Redesigning a helical minibinder against the head decoration protein

The target is the head decoration protein from Gammaproteobacteria, and the binder is a 90-residue helical minibinder.

Target sequence: MPVLEEGKNLNDVLLYEGPNAISRSNIALNETELGTVVNSAGNKVKVDGTETPAGIVVGKDMVVDYHCIVSKKNLVWPATMSQQNIDTTLSKLSTMGIKAR
Starting binder sequence: SLAEIVLSIINNEKDADVVAERLMTILARLLKKYRNGDSPDDGVSIDELKAILQILQNYLEKVKGDPDVDDITIIILEMLVDFLKKVISQ

Predicted starting complex, target first:
Amino acid sequence: MPVLEEGKNLNDVLLYEGPNAISRSNIALNETELGTVVNSAGNKVKVDGTETPAGIVVGKDMVVDYHCIVSKKNLVWPATMSQQNIDTTLSKLSTMGIKAR
Amino acid sequence: SLAEIVLSIINNEKDADVVAERLMTILARLLKKYRNGDSPDDGVSIDELKAILQILQNYLEKVKGDPDVDDITIIILEMLVDFLKKVISQ
């Protein structure tokens, strides 16, 4: 039986977060899907790979943005974003302490 | 000292994932303080940070050769090493 819309669970996206909520920040979000890579305005990062991401959606008005490990395959990108620009953005996430596995 | 605590954890814990978790726990205050490039010094000397870095680098090299150590554990330790390098270089 297919899983119709069980939805993505937080554990599918967030593989590790630091203790004492050090990996989490509250930002105003326009995106609700877990794993969405967002800019500081709370929107999906631009497809051209030029933005420094603010974090990855893990809840209402909440991202992980520091010292965490996320699932690469469960991240959500703009539909037309090239793999090269995704890889560039993943590199920026890595320098922020967000490692994608 | 903090460096002595780090070394004690590494020497007395057999399981690398326990070591990584405990190191993240004891360093959490420092991680939070230095988030976003804040001042590197608040109660921990640069010499002590260098000692901790050396201890972690030696440990990381040891556990990277161990096939029983989970890659998540390796990444956690790498994140701690990268963090200390950034703090010391500022």

Every structure and every verdict on binding below comes from computation; none has been measured in a laboratory.

1. Round 1 makes the edit F83L, on helix 4 of the binder. The predicted effect is strongly negative, so the starting sequence remains the working design. In that design Phe83 makes only a light contact with target Tyr66. With leucine there, the modelling no longer settles on a reliable placement of the binder, so there are no new contacts to compare. Leucine keeps the greasy character but loses the aromatic ring, and a plausible inference is that the ring matters more than its slight contact suggests.

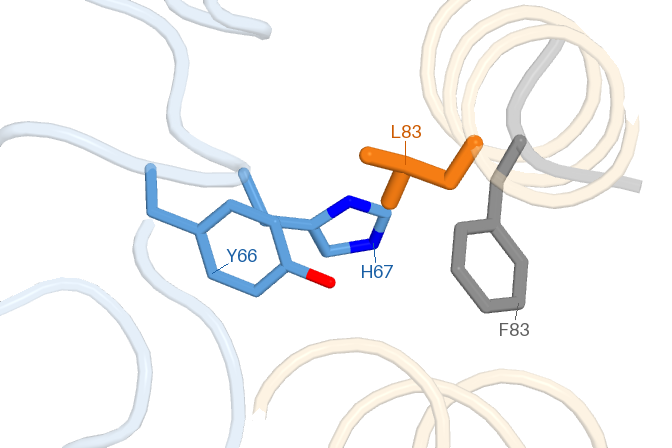
Close-up of F83L near target Tyr66 and His67, with the old side chain in gray, the new one in orange and the target's residues in blue. In every panel, a dashed line is a polar contact in that particular model; the text counts only contacts that most of the models share.

2. Round 2 makes the edit D82E, next to Phe83 on helix 4. Computed binding goes up, a plain gain, and Glu82 is carried into the working design. The aspartate forms a salt bridge with target Lys99, and the glutamate forms the same one. The edit therefore keeps the negative charge and lengthens the side chain by one carbon. The extra reach may let the acid meet the lysine more comfortably, though the contacts look the same before and after and do not prove it.

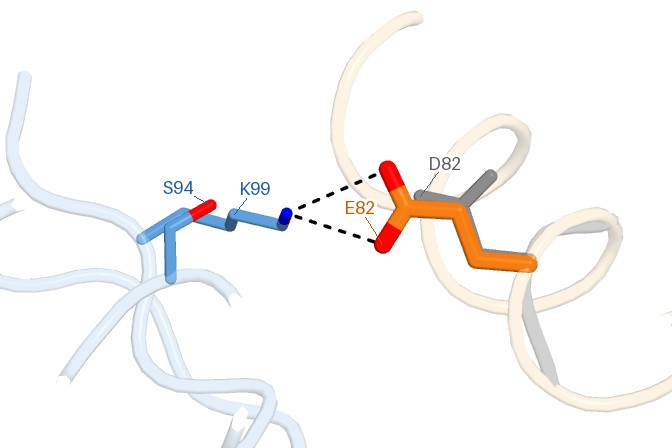
Close-up of D82E with target Ser94 and Lys99.

3. Round 3 makes the edit I75D, one helical turn or so before Glu82. This is computed to be very unfavorable, and Ile75 stays. The isoleucine lies against target Ile69, Lys99 and Arg101. The aspartate touches the same three residues and adds salt bridges to Lys99 and Arg101, which sounds like an improvement. Elsewhere, however, Glu82 loses its salt bridge with Lys99, although binder Glu78 gains one, and Ile72 loses its contact with Arg101. The likely lesson is that new charge pairs do not repay the loss of a greasy side chain beside Ile69.

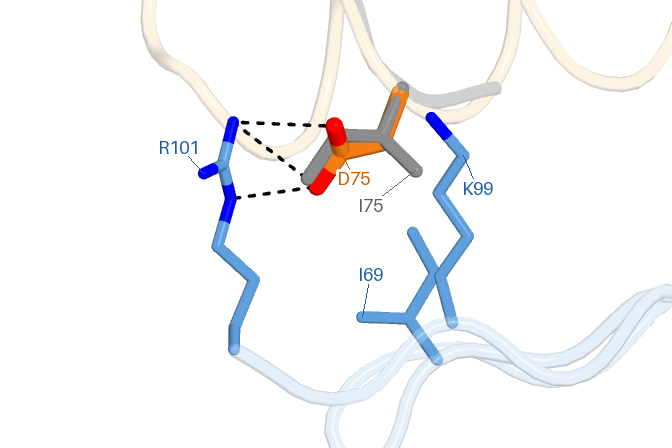
Close-up of I75D with target Ile69, Lys99 and Arg101.

4. Round 4 returns to position 83 with the edit F83Q. It is expected to hurt badly, and the working design is unchanged. In that design Phe83 rests against target His67; the glutamine contacts target Tyr66 instead. The neighboring helix 2 also changes its grip. Lys32 gains contact with target Ile22 and side-chain hydrogen bonds to the backbone of Ile22 and Arg24, while Leu31 loses both Ile22 and His67, and Arg35 loses a hydrogen bond to the backbone of Ile22. Glutamine is polar and has no ring, which probably makes it a poor stand-in here.

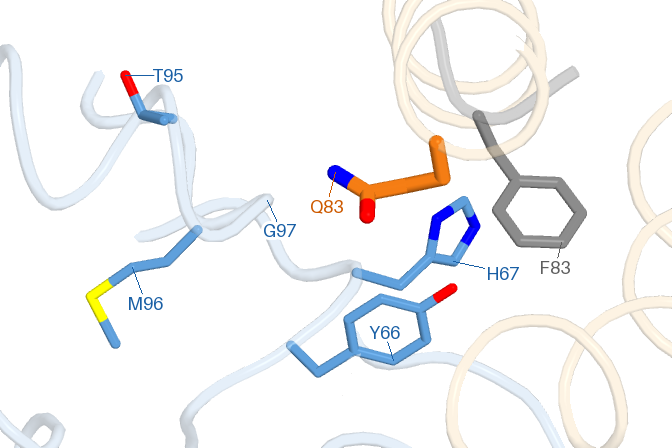
Close-up of F83Q with target Tyr66, His67, Thr95, Met96 and Gly97.

5. Round 5 moves to helix 2 with the edit D17R. A predicted gain follows, plain in size, and Arg17 joins Glu82 in the working design. Asp17 has no lasting contact with the target. Arg17 reaches target Tyr16, but only lightly, and binder Glu21, further along the same helix, now rests against that tyrosine too. An arginine is much longer than an aspartate and carries the opposite charge, so either property could be responsible. The contacts are too slight to say which.

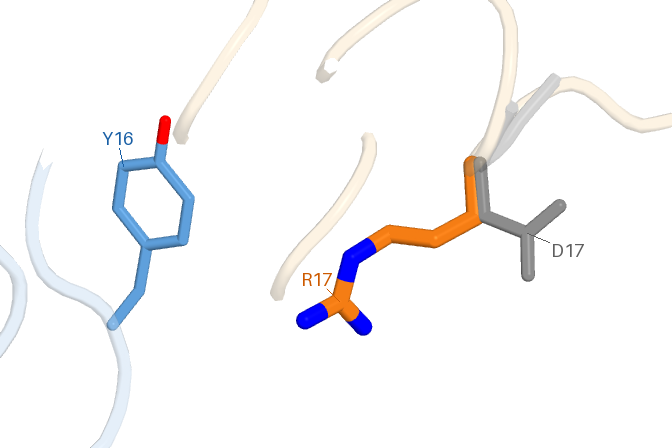
Close-up of D17R with target Tyr16.

6. Round 6 makes the edit M79Y, in the middle of the helix 4 contact surface. Computed binding goes down sharply, and Met79 is kept. The methionine touches four target residues at once: Tyr16, His67, Ile69 and Lys99. With tyrosine in its place, the model offers no dependable position for the binder, so the new contacts cannot be read. Tyrosine is bulkier and more rigid than methionine, and it probably does not fit the space that the flexible side chain fills.

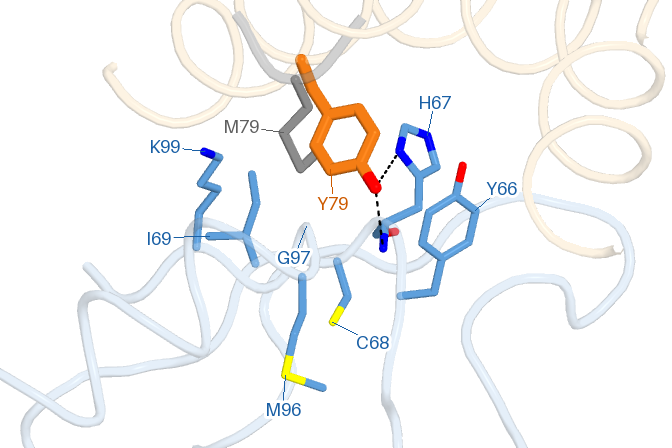
Close-up of M79Y with target Tyr66, His67, Cys68, Ile69, Met96, Gly97 and Lys99.

7. Round 7 makes the edit E21R, on helix 2. The predicted effect is neutral, with computed binding about where it was, and the working design keeps Glu21. The glutamate rests against target Tyr16, whereas the arginine only grazes it. Reversing the charge and loosening this contact thus changes little, which suggests that position 21 sits at the tolerant edge of the interface and that its contact with Tyr16 carries little weight.

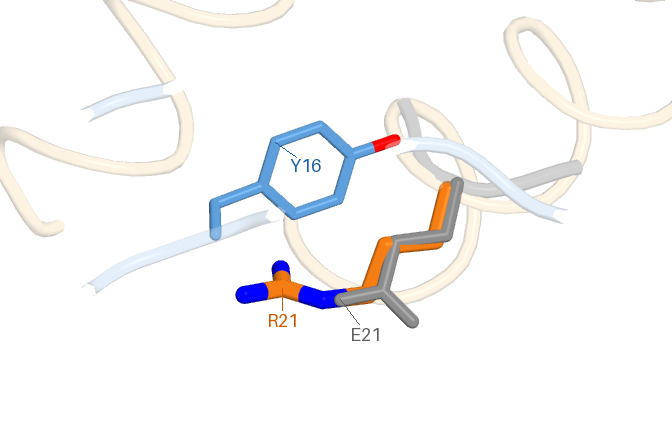
Close-up of E21R with target Tyr16.

8. Round 8 makes the edit L31R, at the center of the helix 2 contact. It is computed to be highly unfavorable and is dropped. Leu31 sits against target Ile22 and His67, and its backbone hydrogen-bonds to Tyr66. Arg31 still touches Ile22 and now Tyr66, but its contact with His67 and the backbone hydrogen bond are gone. Met24, Met79 and Phe83 each pick up a new target contact, while Arg35 loses Tyr66 and Ile72 loses Arg101. A long, charged side chain is probably a poor match for a spot where a compact greasy one sits.

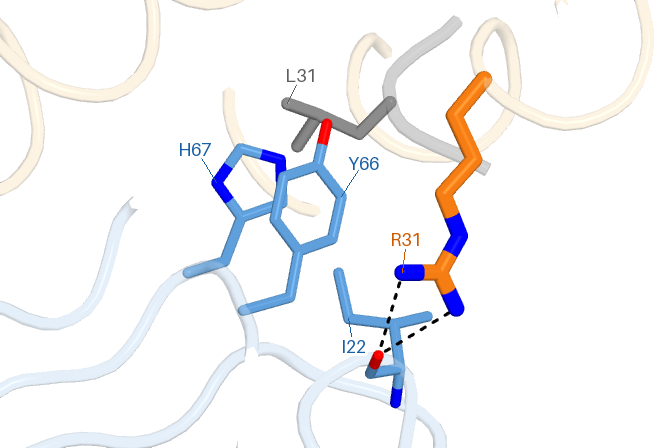
Close-up of L31R with target Ile22, Tyr66 and His67.

9. Round 9 makes the edit I76W, on helix 4. A large predicted loss results, and Ile76 remains. Both the isoleucine and the tryptophan lie against target Tyr16, so the direct contact survives. The surroundings do not: Glu21 and Met79 both lose Tyr16, and Phe83 loses His67, while Met24 gains His67 and Met79 gains Cys68. Tryptophan is far larger than isoleucine, and the simplest inference is that it crowds its neighbors out of their preferred places.

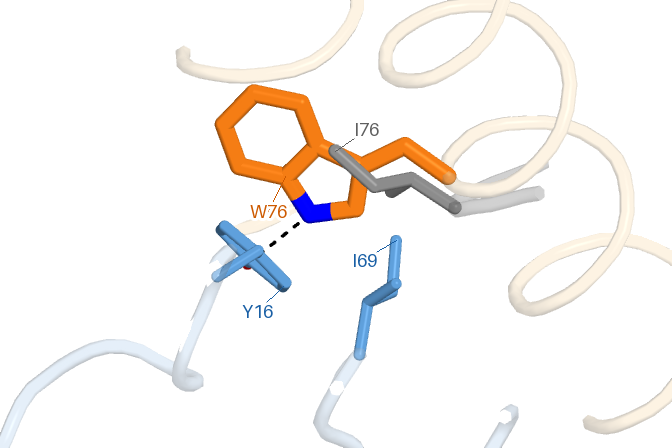
Close-up of I76W with target Tyr16 and Ile69.

10. Round 10 tries the edit L31V, a much gentler change at position 31. Even so, computed binding goes down by a large margin, and Leu31 stays. Val31 keeps target His67 and touches Tyr66, but it no longer reaches Ile22, and the backbone hydrogen bond to Tyr66 is lost. Met24 gains contacts with Ile22 and His67, and Ile72 loses Arg101. Valine is greasy like leucine but shorter, so the missing length probably matters. Together with the arginine result, this points to leucine's combination of size and greasiness.

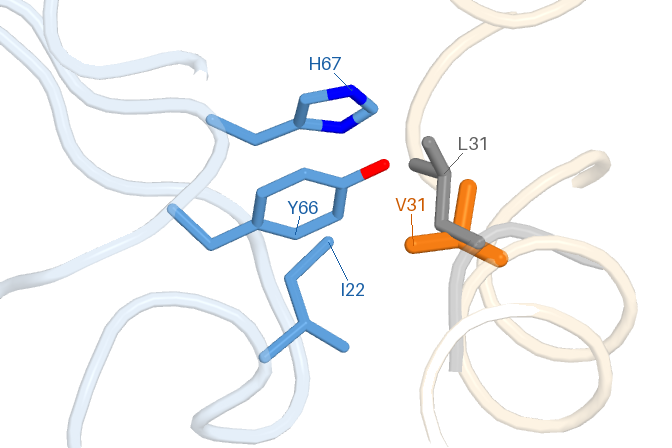
Close-up of L31V with target Ile22, Tyr66 and His67.

11. Round 11 repeats the edit F83L, this time in a working design that carries Glu82 and Arg17. The predicted effect is again strongly negative, and Phe83 is retained. Here the binder does settle into a readable position. Phe83 rests against target His67, while Leu83 makes only faint contact with Tyr66 and His67. Lys32 gains Ile22, and Glu21 loses Tyr16. The two accepted edits do not make leucine acceptable, which fits the idea that the aromatic ring is what counts.

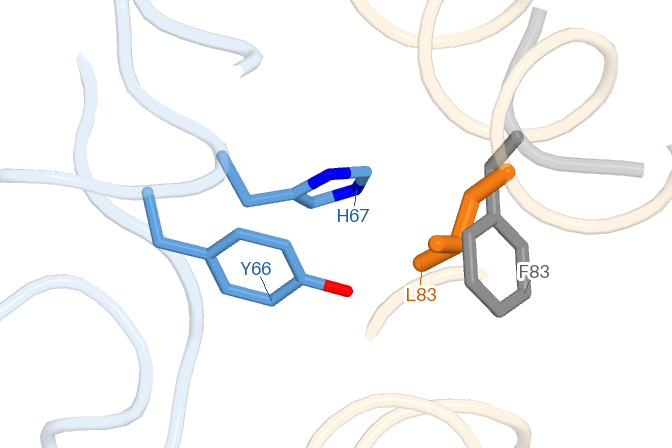
Close-up of F83L with target Tyr66 and His67.

12. Round 12 makes the edit I76H. It is expected to hurt, plainly though less severely than tryptophan at the same position, and the working design stands. His76 keeps the contact with target Tyr16 and even adds a hydrogen bond to it. Around it, Glu21 and Met24 lose Tyr16 and Leu31 exchanges Ile22 for Tyr66, while Met24 gains His67 and Met79 gains Cys68. Histidine is more polar than isoleucine, and one hydrogen bond apparently does not make up for the greasy surface given away.

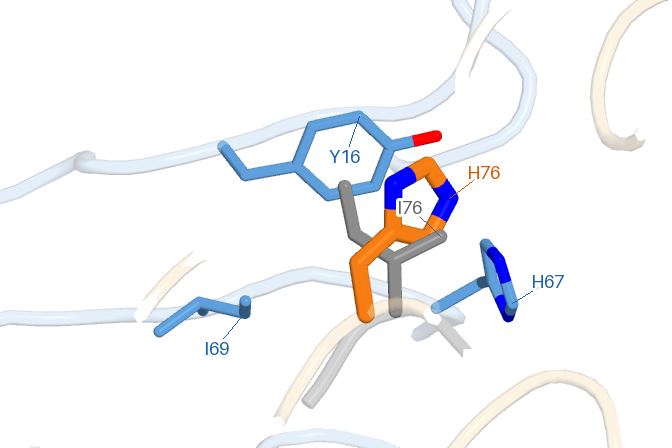
Close-up of I76H with target Tyr16, His67 and Ile69.

13. Round 13 makes the edit M79T. A large predicted loss follows, so Met79 stays. The whole binder shifts on the target. Thr79 touches target Tyr66 and His67 and hydrogen-bonds to His67, but the methionine's contacts with Tyr16, Ile69 and Lys99 disappear. On helix 2, Glu21 and Met24 lose Tyr16, and Leu31 loses its backbone hydrogen bond to Tyr66; Met24 gains Ile22 and His67, and Leu31 gains a side-chain contact with Tyr66. Threonine is short and partly polar, probably too small to hold together what methionine spans.

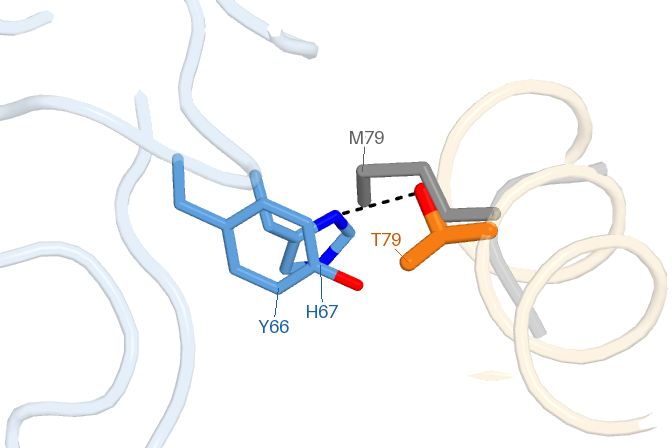
Close-up of M79T with target Tyr66 and His67, the old binder laid onto the new pose.

14. Round 14 makes the edit K86L, toward the end of helix 4. Computed binding is essentially unchanged, and the working design keeps Lys86. The lysine side chain hydrogen-bonds to the backbone of target Thr95; the leucine has no lasting contact with the target. The only gain is on helix 2, where Ala28 now touches Ile22. Losing a hydrogen bond at no visible cost suggests that this one, at the rim, contributes little.

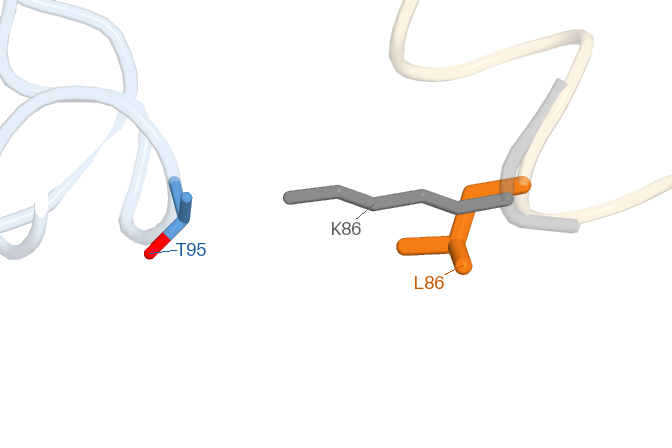
Close-up of K86L with target Thr95.

15. Round 15 makes the edit F83I. This is computed to be strongly unfavorable, and Phe83 remains. On contacts alone the result is surprising: Ile83 touches both target Tyr66 and His67, where Phe83 touches only His67. Met24 also gains His67, though Leu31 loses Ile22. Isoleucine is greasy but has no ring, as with leucine, so the shared lack of aromaticity is the likeliest explanation.

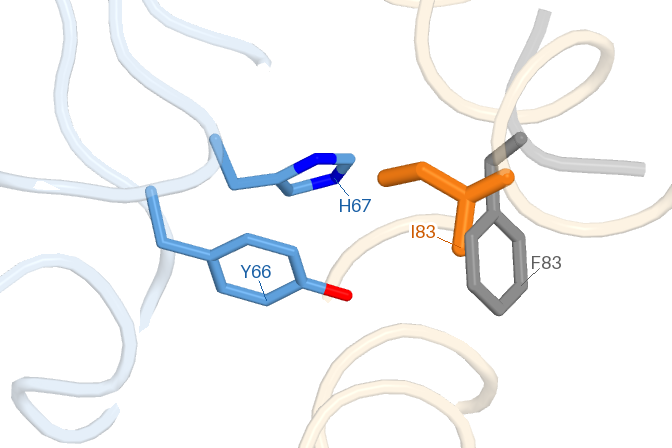
Close-up of F83I with target Tyr66 and His67.

16. Round 16 makes the edit E82M, at the position improved earlier. Computed binding goes down heavily, and Glu82 is kept. The glutamate's salt bridge with target Lys99 vanishes, and the methionine only brushes Ser94, Thr95, Gly97 and Lys99. Met24 gains His67, Lys32 gains Ile22 and Phe83 gains Tyr66, yet these do not rescue the design. Methionine is similar in length to glutamate but uncharged, so the negative charge facing Lys99 is probably the part that matters.

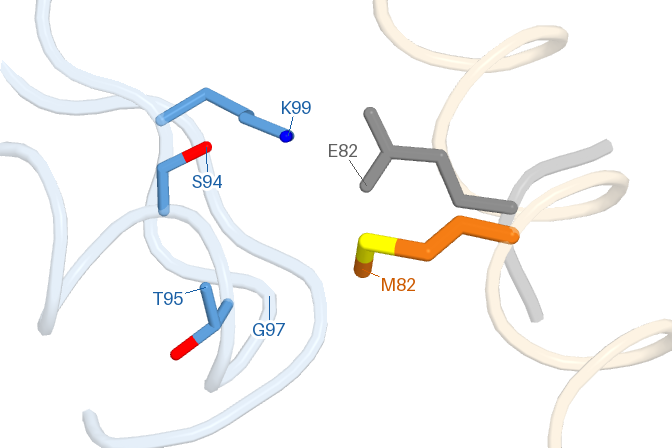
Close-up of E82M with target Ser94, Thr95, Gly97 and Lys99.

17. Round 17 makes the edit M79I. The outcome is another large predicted loss, and the methionine holds its place. Ile79 keeps target His67 and Lys99 but gives up Tyr16 and Ile69. Isoleucine is just as greasy but shorter and branched, so greasiness alone does not seem to be enough. The long, flexible reach of methionine appears to be needed as well.

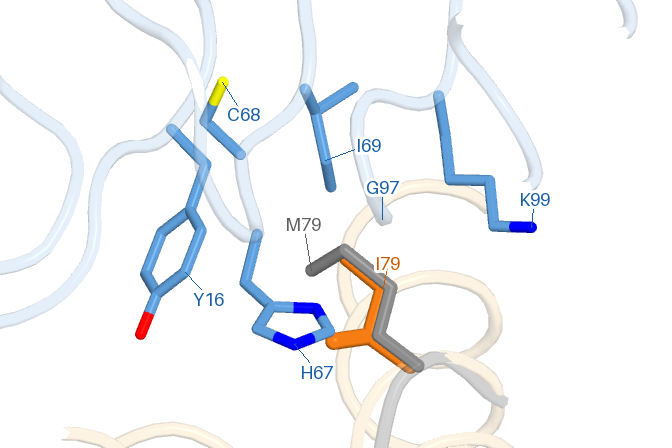
Close-up of M79I with target Tyr16, His67, Cys68, Ile69, Gly97 and Lys99.

18. Round 18 makes the edit Y34L, on helix 2. A predicted loss follows, plain but not among the largest, and Tyr34 stays. Both the tyrosine and the leucine make the same faint contact with target Tyr66, and nothing else at the interface is seen to change. The contacts therefore do not explain the result. Tyr34 may matter within the binder itself, but that is only a guess.

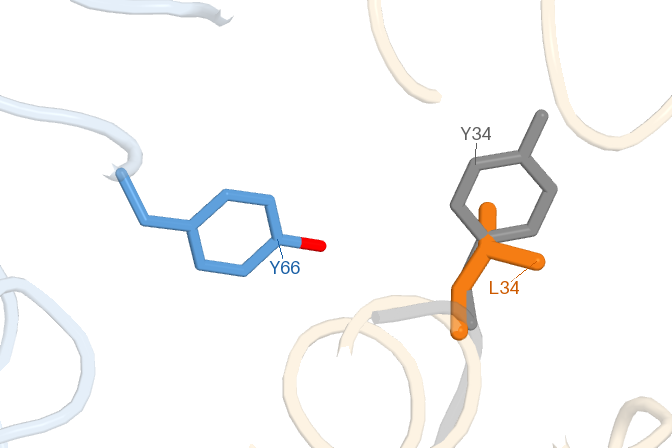
Close-up of Y34L with target Tyr66.

19. Round 19 makes the edit R35L, also on helix 2. It is expected to hurt severely and is not carried forward. Arg35 hydrogen-bonds to target Ser25, forms a salt bridge with Asp65 and lies against Tyr66. Leu35 has no lasting contact with the target. Met24 loses Tyr16 and gains His67, Leu31 loses Ile22 and its backbone hydrogen bond, and the backbones of Ala28 and Lys32 now bond to Tyr66 instead. Leucine cannot pair with Asp65, and losing that charge partner is the likely main cost.

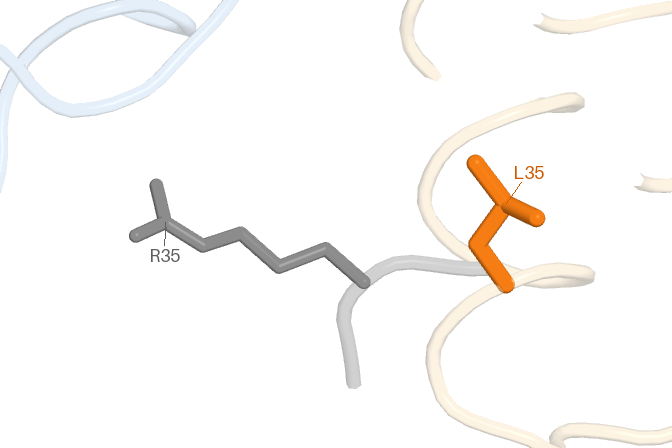
Close-up of R35L, the old binder laid onto the new pose, with no target residue close enough to be drawn.

The best design overall is the starting sequence with two edits, D82E and D17R. Its computed binding is far better than that of the starting design, and the model places it on the target with confidence.

Final binder sequence: SLAEIVLSIINNEKDARVVAERLMTILARLLKKYRNGDSPDDGVSIDELKAILQILQNYLEKVKGDPDVDDITIIILEMLVEFLKKVISQ

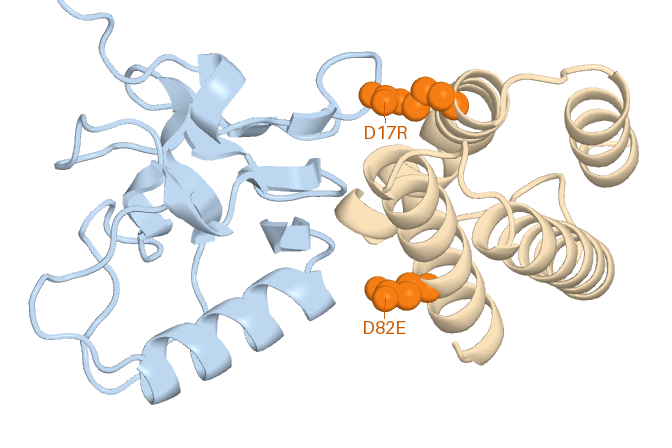
The whole final complex, with the target in pale blue, the binder in pale orange and the side chains that differ from the start shown as orange spheres.

What do the predictions favor against this target? On helix 4, they favor a greasy stripe flanked by charge. Position 79 wants methionine's long, flexible side chain against Tyr16, His67, Ile69 and Lys99; tyrosine, threonine and isoleucine all fail badly. Position 83 wants phenylalanine, since leucine, isoleucine and glutamine are all computed to be much worse, even where contacts are kept. Position 76 wants a mid-sized greasy residue beside Tyr16, neither as large as tryptophan nor as polar as histidine. Position 75 should stay greasy beside Ile69, because aspartate loses heavily despite its new salt bridges. Position 82 wants an acid facing Lys99, with glutamate preferred to aspartate and uncharged methionine much worse.

On helix 2, position 31 wants leucine, with valine too short and arginine too long and charged. Position 35 wants arginine, or at least not leucine, to meet Ser25, Asp65 and Tyr66. Position 34 favors tyrosine over leucine for reasons the contacts do not show. Arginine at position 17 is predicted to help, but its light touch on Tyr16 leaves the cause open. Positions 21 and 86 look tolerant of the single changes tried and are sensible places to adjust other properties. Met24, Asp71 and Ile72 also line the interface, but no edit tests them directly.

The main things to avoid are charge or polarity within the greasy stripe, loss of the ring at 83, and loss of the charges that face Lys99 and Asp65. A new hydrogen bond or salt bridge is not a gain in itself: at positions 75, 76 and 79, each one arrives with a predicted loss.